Interviewer: The target is the bacterial addiction module toxin RelE: MTMLSASPSIKPVVWIGSTKADLRNFPEEVKDSIGFALYVAQQGGKHADAKPLRGFGSAGVLEIVEDHDGDTYRAVYTVRLAGRVYVLHAFQKKSKTGIETPKAEINLIKSRLKRAEEEHAAWLERRKGTKEHG

The starting nanobody, numbered sequentially along its chain, is: EVQLVESGGGLVQPGGSLRLSCAASGHNFRYAIMSWVRQAPGKGLEWVATIGQNPSSTDYVDSVKGRFTISRDNAKKSLYLQMNSLRAEDTAVYYCARRLYWEDEPDYRGQGTLVTVSS

Co-folded model of the target and the binder:
Amino acid sequence: MTMLSASPSIKPVVWIGSTKADLRNFPEEVKDSIGFALYVAQQGGKHADAKPLRGFGSAGVLEIVEDHDGDTYRAVYTVRLAGRVYVLHAFQKKSKTGIETPKAEINLIKSRLKRAEEEHAAWLERRKGTKEHG
Amino acid sequence: EVQLVESGGGLVQPGGSLRLSCAASGHNFRYAIMSWVRQAPGKGLEWVATIGQNPSSTDYVDSVKGRFTISRDNAKKSLYLQMNSLRAEDTAVYYCARRLYWEDEPDYRGQGTLVTVSS
Repeated sequence: MTMLSASPSIKPVVWIGSTKADLRNFPEEVKDSIGFALYVAQQGGKHADAKPLRGFGSAGVLEIVEDHDGDTYRAVYTVRLAGRVYVLHAFQKKSKTGIETPKAEINLIKSRLKRAEEEHAAWLERRKGTKEHG
Repeated sequence: EVQLVESGGGLVQPGGSLRLSCAASGHNFRYAIMSWVRQAPGKGLEWVATIGQNPSSTDYVDSVKGRFTISRDNAKKSLYLQMNSLRAEDTAVYYCARRLYWEDEPDYRGQGTLVTVSS
């Protein structure tokens, strides 16, 4: 709805691909937990349970992991693109699979990070067009 | 399944006090954004107060500031509204509501509890 109803300096969330719909399908308890972690990121903070995603450099690409009823739910987002929080992936990992994130999920995250970088560059160009006499 | 059950409503004289409670289950209460909303007879829903995961993070509609206090007890999965200095215009059904951060409206609310402020 409106970003202004919360905090004046809260960063907007940008949902890459199907991520919002994917999150909406998670169990209610998982949605509460992931939603709060994203809200902390929007305020410029880092939720205690958010950890850097392995293989994505030093900082700024984070993963929140929530266990529920023997399954693991994951949301991946980046804060390294200033002024916005980009949600890159949300997925469920069944308890019977291995502990490592499947290559398909990693590849999707990489692809969506590139899309987020492209969207961010476009957004910055639009801001230049609106900041006329600054 | 998310369940929100309000209680504590009743008939009270102007200037009186009531404490509303909401028992929550079926979601991770400790992380939820929780609100009280109310509906006066013949009116639409009005937002009253919101409390974040941090209990100090509260906000109120102007008409109740200084009179109402929202609070939560995460161990009991309970939300509260202390209502003091009640006025006739506070008469309404009060609902406990859960809102997901990425949604602009509550997605669950309870059955409500009626507060009547009348001489």

Designer: Every structure here is predicted, and each binding outcome comes from scoring the modelled interface, not from measurement.

Interviewer: What does Y101M+Y108L do in the first round?

Designer: It is inferior to the start by the score. In the starting binder's CDR3, Y101 rests against target Y39, while Y108 contacts and hydrogen-bonds to target E28. The variant cannot be placed reliably on RelE. Losing the rings or a hydroxyl may be responsible, but the two mutations cannot be judged separately.

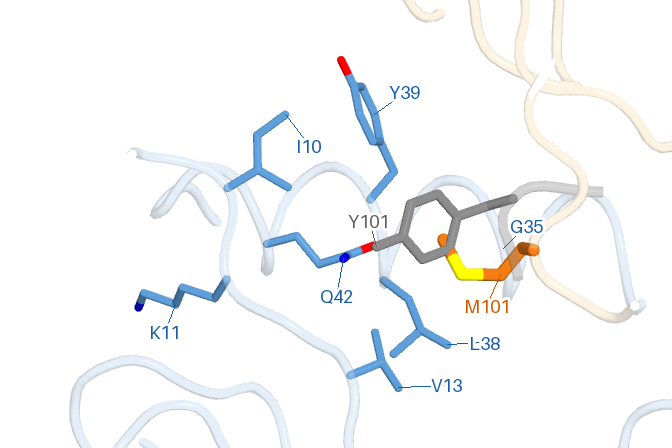
Y101M is shown with target G35, L38 and Y39, with the old side chain gray, the new one orange and target residues blue. These views use one predicted model apiece and draw its polar contacts as dashes; some don't hold up in repeat predictions, and the text doesn't count them.

Interviewer: How does H27R fare in CDR1?

Designer: It is predicted to diminish binding greatly. Binder H27 lies against target D32, and with arginine no dependable complex emerges. A positive charge looks suitable beside aspartate, so the trouble may be arginine's length or shape.

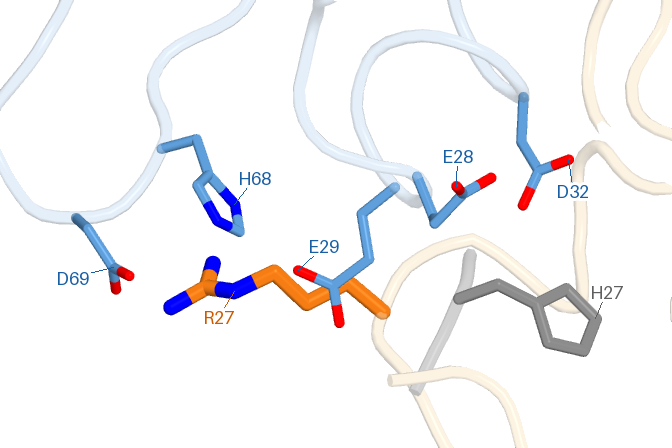
H27R, overlaid on the earlier design's pose, appears with target E28, E29 and D32.

Interviewer: And N28K+Y108K?

Designer: By the score it is inferior, so the start stays. Binder N28 touches target E29 and D32, hydrogen-bonds to S33 and makes a backbone hydrogen bond to D32. Binder Y108 bonds to target E28. The variant's placement is uncertain, suggesting that flexible lysines cannot replace these specific interactions, even near acidic residues.

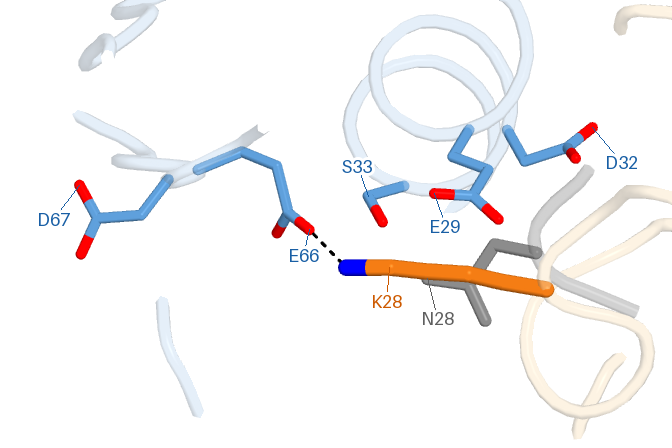
N28K is drawn with target E29, D32 and S33.

Interviewer: What comes of S57D+D104P?

Designer: The pair is far superior by the score and becomes the best design so far. In CDR2, S57 has no consistent contact, whereas D57 grazes target L4 and Y39. CDR3 position 104 has no stable contact either way, but binder Y101 gains one with target G35. Proline may steady that loop, though this round cannot divide the credit.

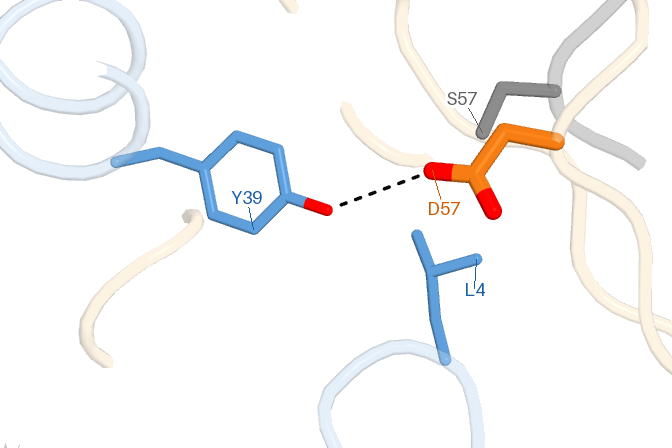
S57D appears with target L4 and Y39.

Interviewer: What about D57V on that design?

Designer: Predicted binding diminishes sharply, so D57 stays. Aspartate's light touch on target L4 and Y39 gives way to an unreliable model of the complex. So small a contact hardly explains this; perhaps CDR2 prefers a polar residue here to branched, hydrophobic valine.

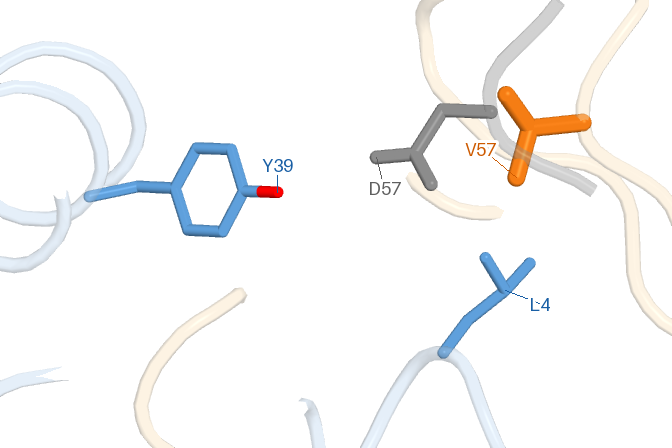
D57V is shown alongside target L4 and Y39.

Interviewer: How does Y31F+R99N compare?

Designer: It is inferior by the score and is dropped. In CDR1, F31 keeps tyrosine's contacts with target D32, S33 and F36. In CDR3, N99 skims target T2 just as arginine does, and binder D59 even gains contact with target M3. These contacts do not explain the decline.

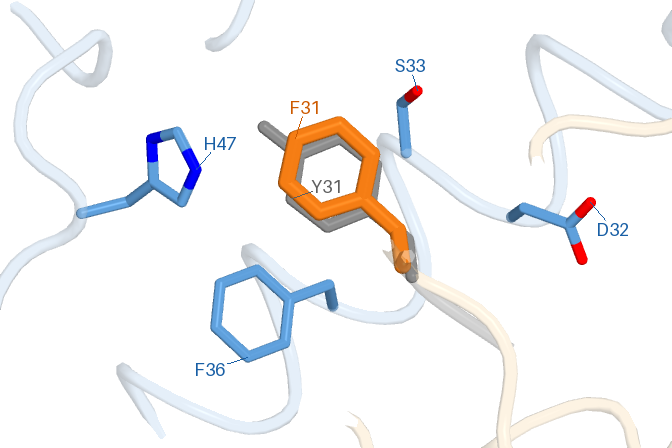
Y31F is pictured with target D32, S33, F36 and H47.

Interviewer: What happens with H27Y+Y31L?

Designer: This pair is expected to diminish binding severely. In the best design so far, H27 meets target E28 and hydrogen-bonds to target D32, while binder Y31 lies across target D32, S33 and F36. The variant has no trustworthy placement. Tyrosine may be too large to reproduce histidine's bond, and leucine lacks a flat ring to set against target F36.

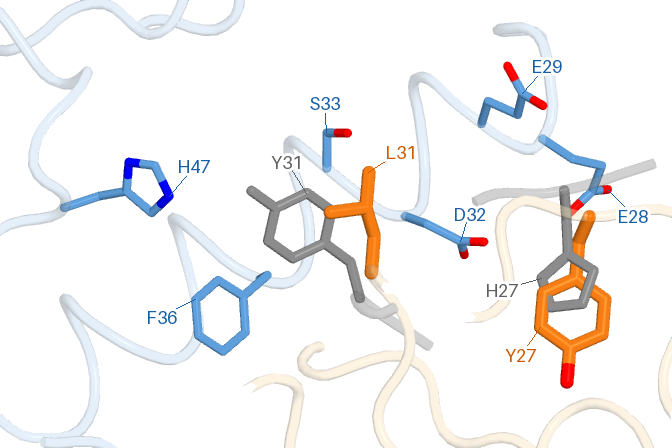
H27Y+Y31L is shown with target E28, D32, S33 and F36.

Interviewer: And S35Q, in CDR1?

Designer: That mutation is predicted to boost binding, and it is carried forward. Neither serine nor glutamine holds a contact with RelE, so the contacts offer no explanation. An indirect effect on how the binding loops sit is possible.

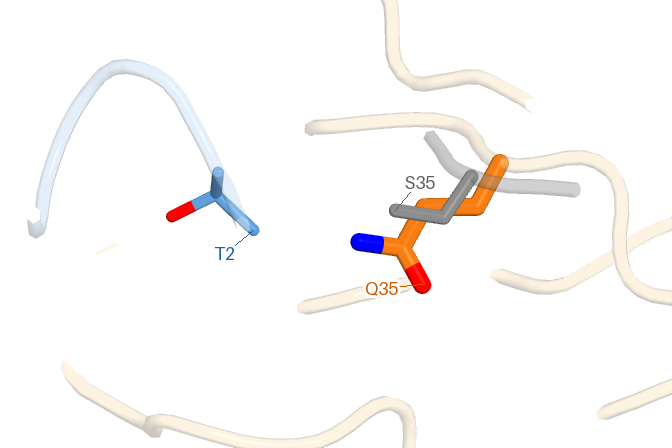
S35Q is drawn with target T2.

Interviewer: What does W102Q do in CDR3?

Designer: The result is far inferior by the score. Binder W102 spreads across target W15, K20, L23, R24, K31 and G35, linking a strand residue with helical ones. With glutamine, the model finds no convincing arrangement. A smaller side chain probably cannot cover the surface that tryptophan's broad double ring does.

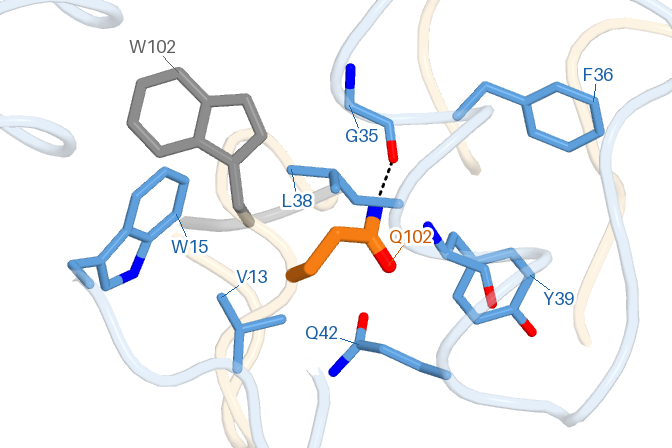
W102Q appears with target W15, G35, F36 and Y39.

Interviewer: How about N28W+L100I?

Designer: It greatly diminishes predicted binding. Beforehand, binder N28 hydrogen-bonds to target D32 and S33, and L100 in CDR3 leans on target K31 and D32. Afterwards, the binder's position is unresolved. Tryptophan may crowd a compact polar site, and isoleucine branches closer to the backbone than leucine; either could matter.

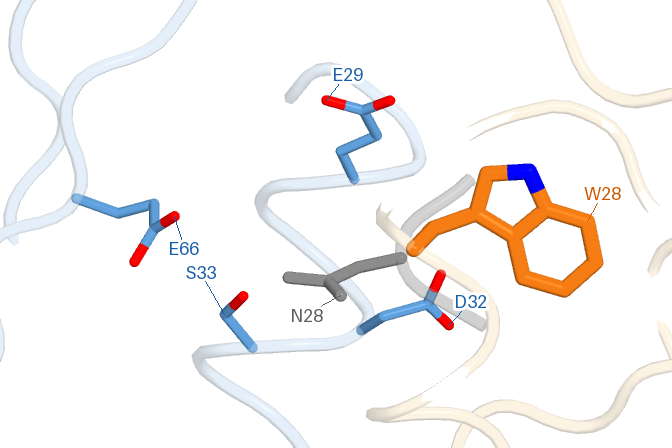
N28W, superimposed on the earlier design's pose, is shown with target E29, D32 and S33.

Interviewer: And N28A alone?

Designer: By the score, it is far inferior. Alanine retains the contacts with target E29 and D32, including the backbone hydrogen bond, but loses the bond to target S33. Binder L100 also loses contact with target D32. This suggests that asparagine's short amide side chain matters, which fits the lysine and tryptophan variants too.

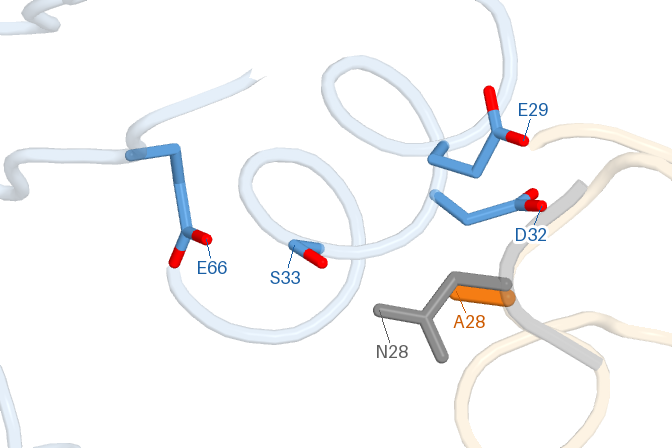
N28A is pictured with target E29, D32 and S33.

Interviewer: Where does H27F+Q35S land?

Designer: It is predicted to diminish binding substantially. Binder F27 still touches target D32 but cannot make histidine's side-chain hydrogen bond. Position 35 still has no lasting target contact, though restoring serine undoes an earlier gain. Both mutations may contribute, so the missing bond cannot take all the blame.

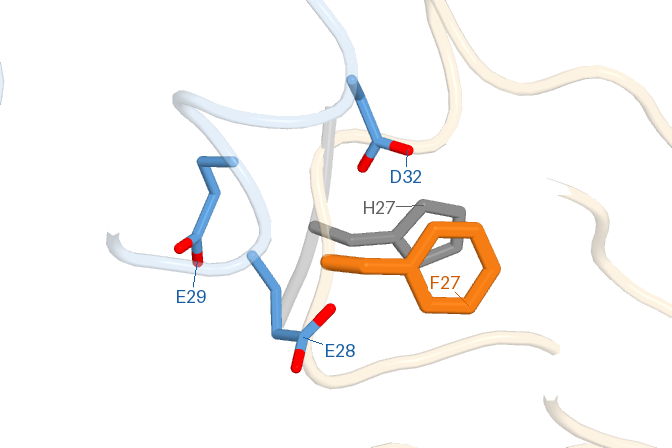
H27F is drawn with target E28, E29 and D32.

Interviewer: What is the outcome for Y31G+L100Y?

Designer: It comes out far inferior by the score. Binder Y31 normally covers target D32, S33 and F36, with binder L100 against target K31 and D32, but this variant yields no reliable complex. Glycine removes a ring and may loosen CDR1, while tyrosine may overfill leucine's space.

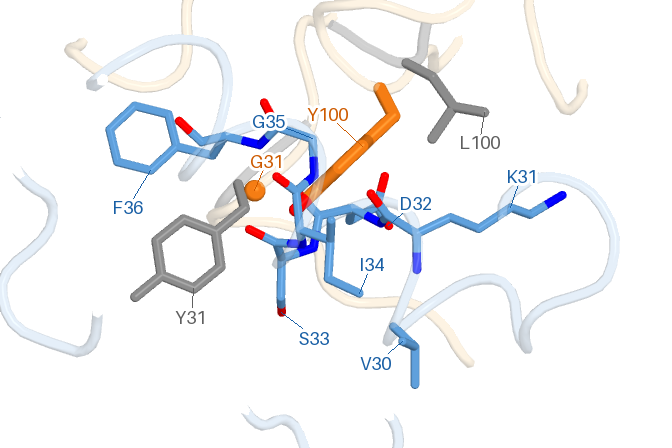
Y31G+L100Y, overlaid on the earlier design's pose, appears with target K31, D32, S33 and F36.

Interviewer: How does W102L do?

Designer: Modelled binding diminishes steeply. Tryptophan's broad contact, including target W15, L23 and K31, is replaced by an uncertain placement of the binder. Taken with W102Q, this suggests that hydrophobicity alone is insufficient and that the site favors a large, flat ring.

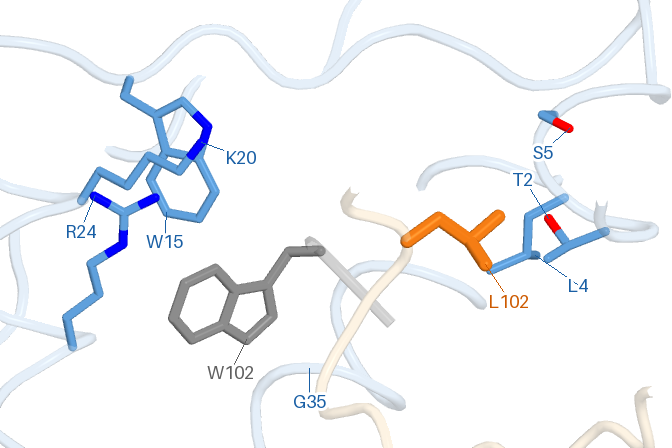
W102L is shown with target W15, K20, R24 and G35.

Interviewer: What about I33V+D59S?

Designer: It is superior by the score and becomes the best design so far. CDR1 position 33 makes no sustained target contact with either residue. In CDR2, D59 has none either, while S59 brushes target M3 and L4. A small, neutral side chain may suit those hydrophobic neighbors better than a charged one, although neither mutation is tested alone.

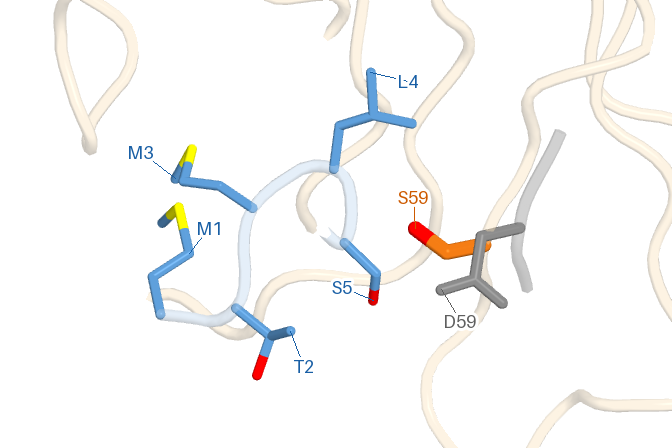
D59S is pictured with target T2, M3 and L4.

Interviewer: And G52S, in CDR2?

Designer: It is predicted to diminish binding greatly, so glycine stays. Both residues make only marginal contact with target L4, which leaves the result unexplained. The loop may need glycine's small size or backbone freedom.

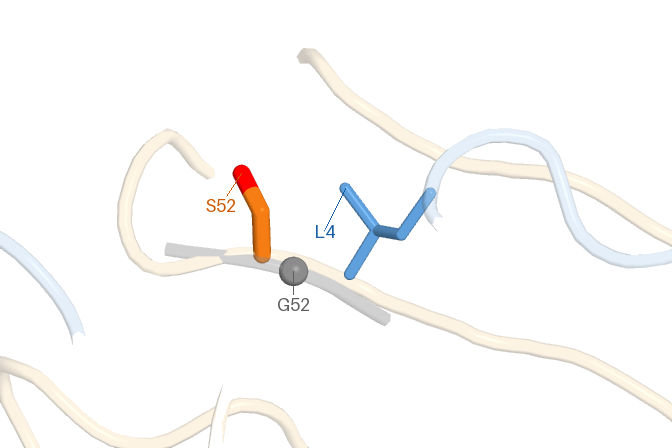
G52S is drawn with target L4.

Interviewer: Which design is best overall?

Designer: The one carrying I33V+S35Q+S57D+D59S+D104P, which is far superior to the start by the score and has a confidently predicted interface: EVQLVESGGGLVQPGGSLRLSCAASGHNFRYAVMQWVRQAPGKGLEWVATIGQNPSDTSYVDSVKGRFTISRDNAKKSLYLQMNSLRAEDTAVYYCARRLYWEPEPDYRGQGTLVTVSS

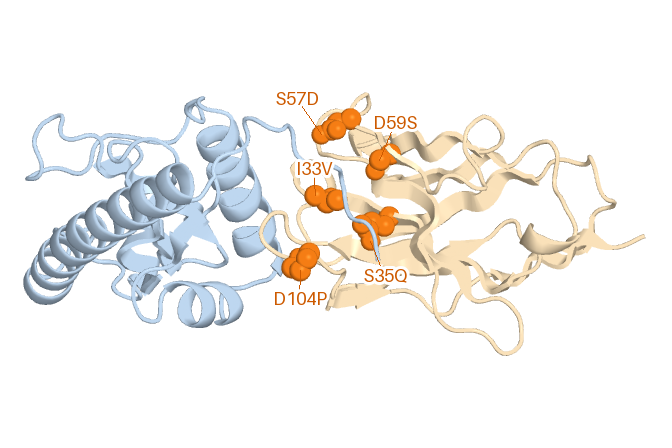
The whole final complex shows the target in pale blue and the binder in pale orange, with side chains that differ from the start as orange spheres.

Interviewer: What does this target want from a binder?

Designer: The predictions favor precise polar contacts around the target's acidic helix residues. Binder H27 and N28 hydrogen-bond to target D32, with the asparagine also reaching target S33. Binder Y108 bonds to target E28. Two binder residues never varied here add salt bridges: R98 to target E28 and D32, and E103 to target K20 and R24.

They also favor broad rings for packing: binder W102 against target W15, L23, K31 and G35, binder Y31 against target F36, and binder Y101 against target G35, F36 and Y39. Binder L100 adds aliphatic contact with target K31 and D32.

Around that core, the favored binder has D57 against target L4, a small neutral S59, and G52, V33, Q35 and P104, although V33, S59 and P104 are supported only as parts of pairs. The predictions argue against shrinking binder W102, replacing H27 or N28, putting valine at 57 or enlarging G52, and against assuming that a positive charge will help simply because the target is acidic nearby.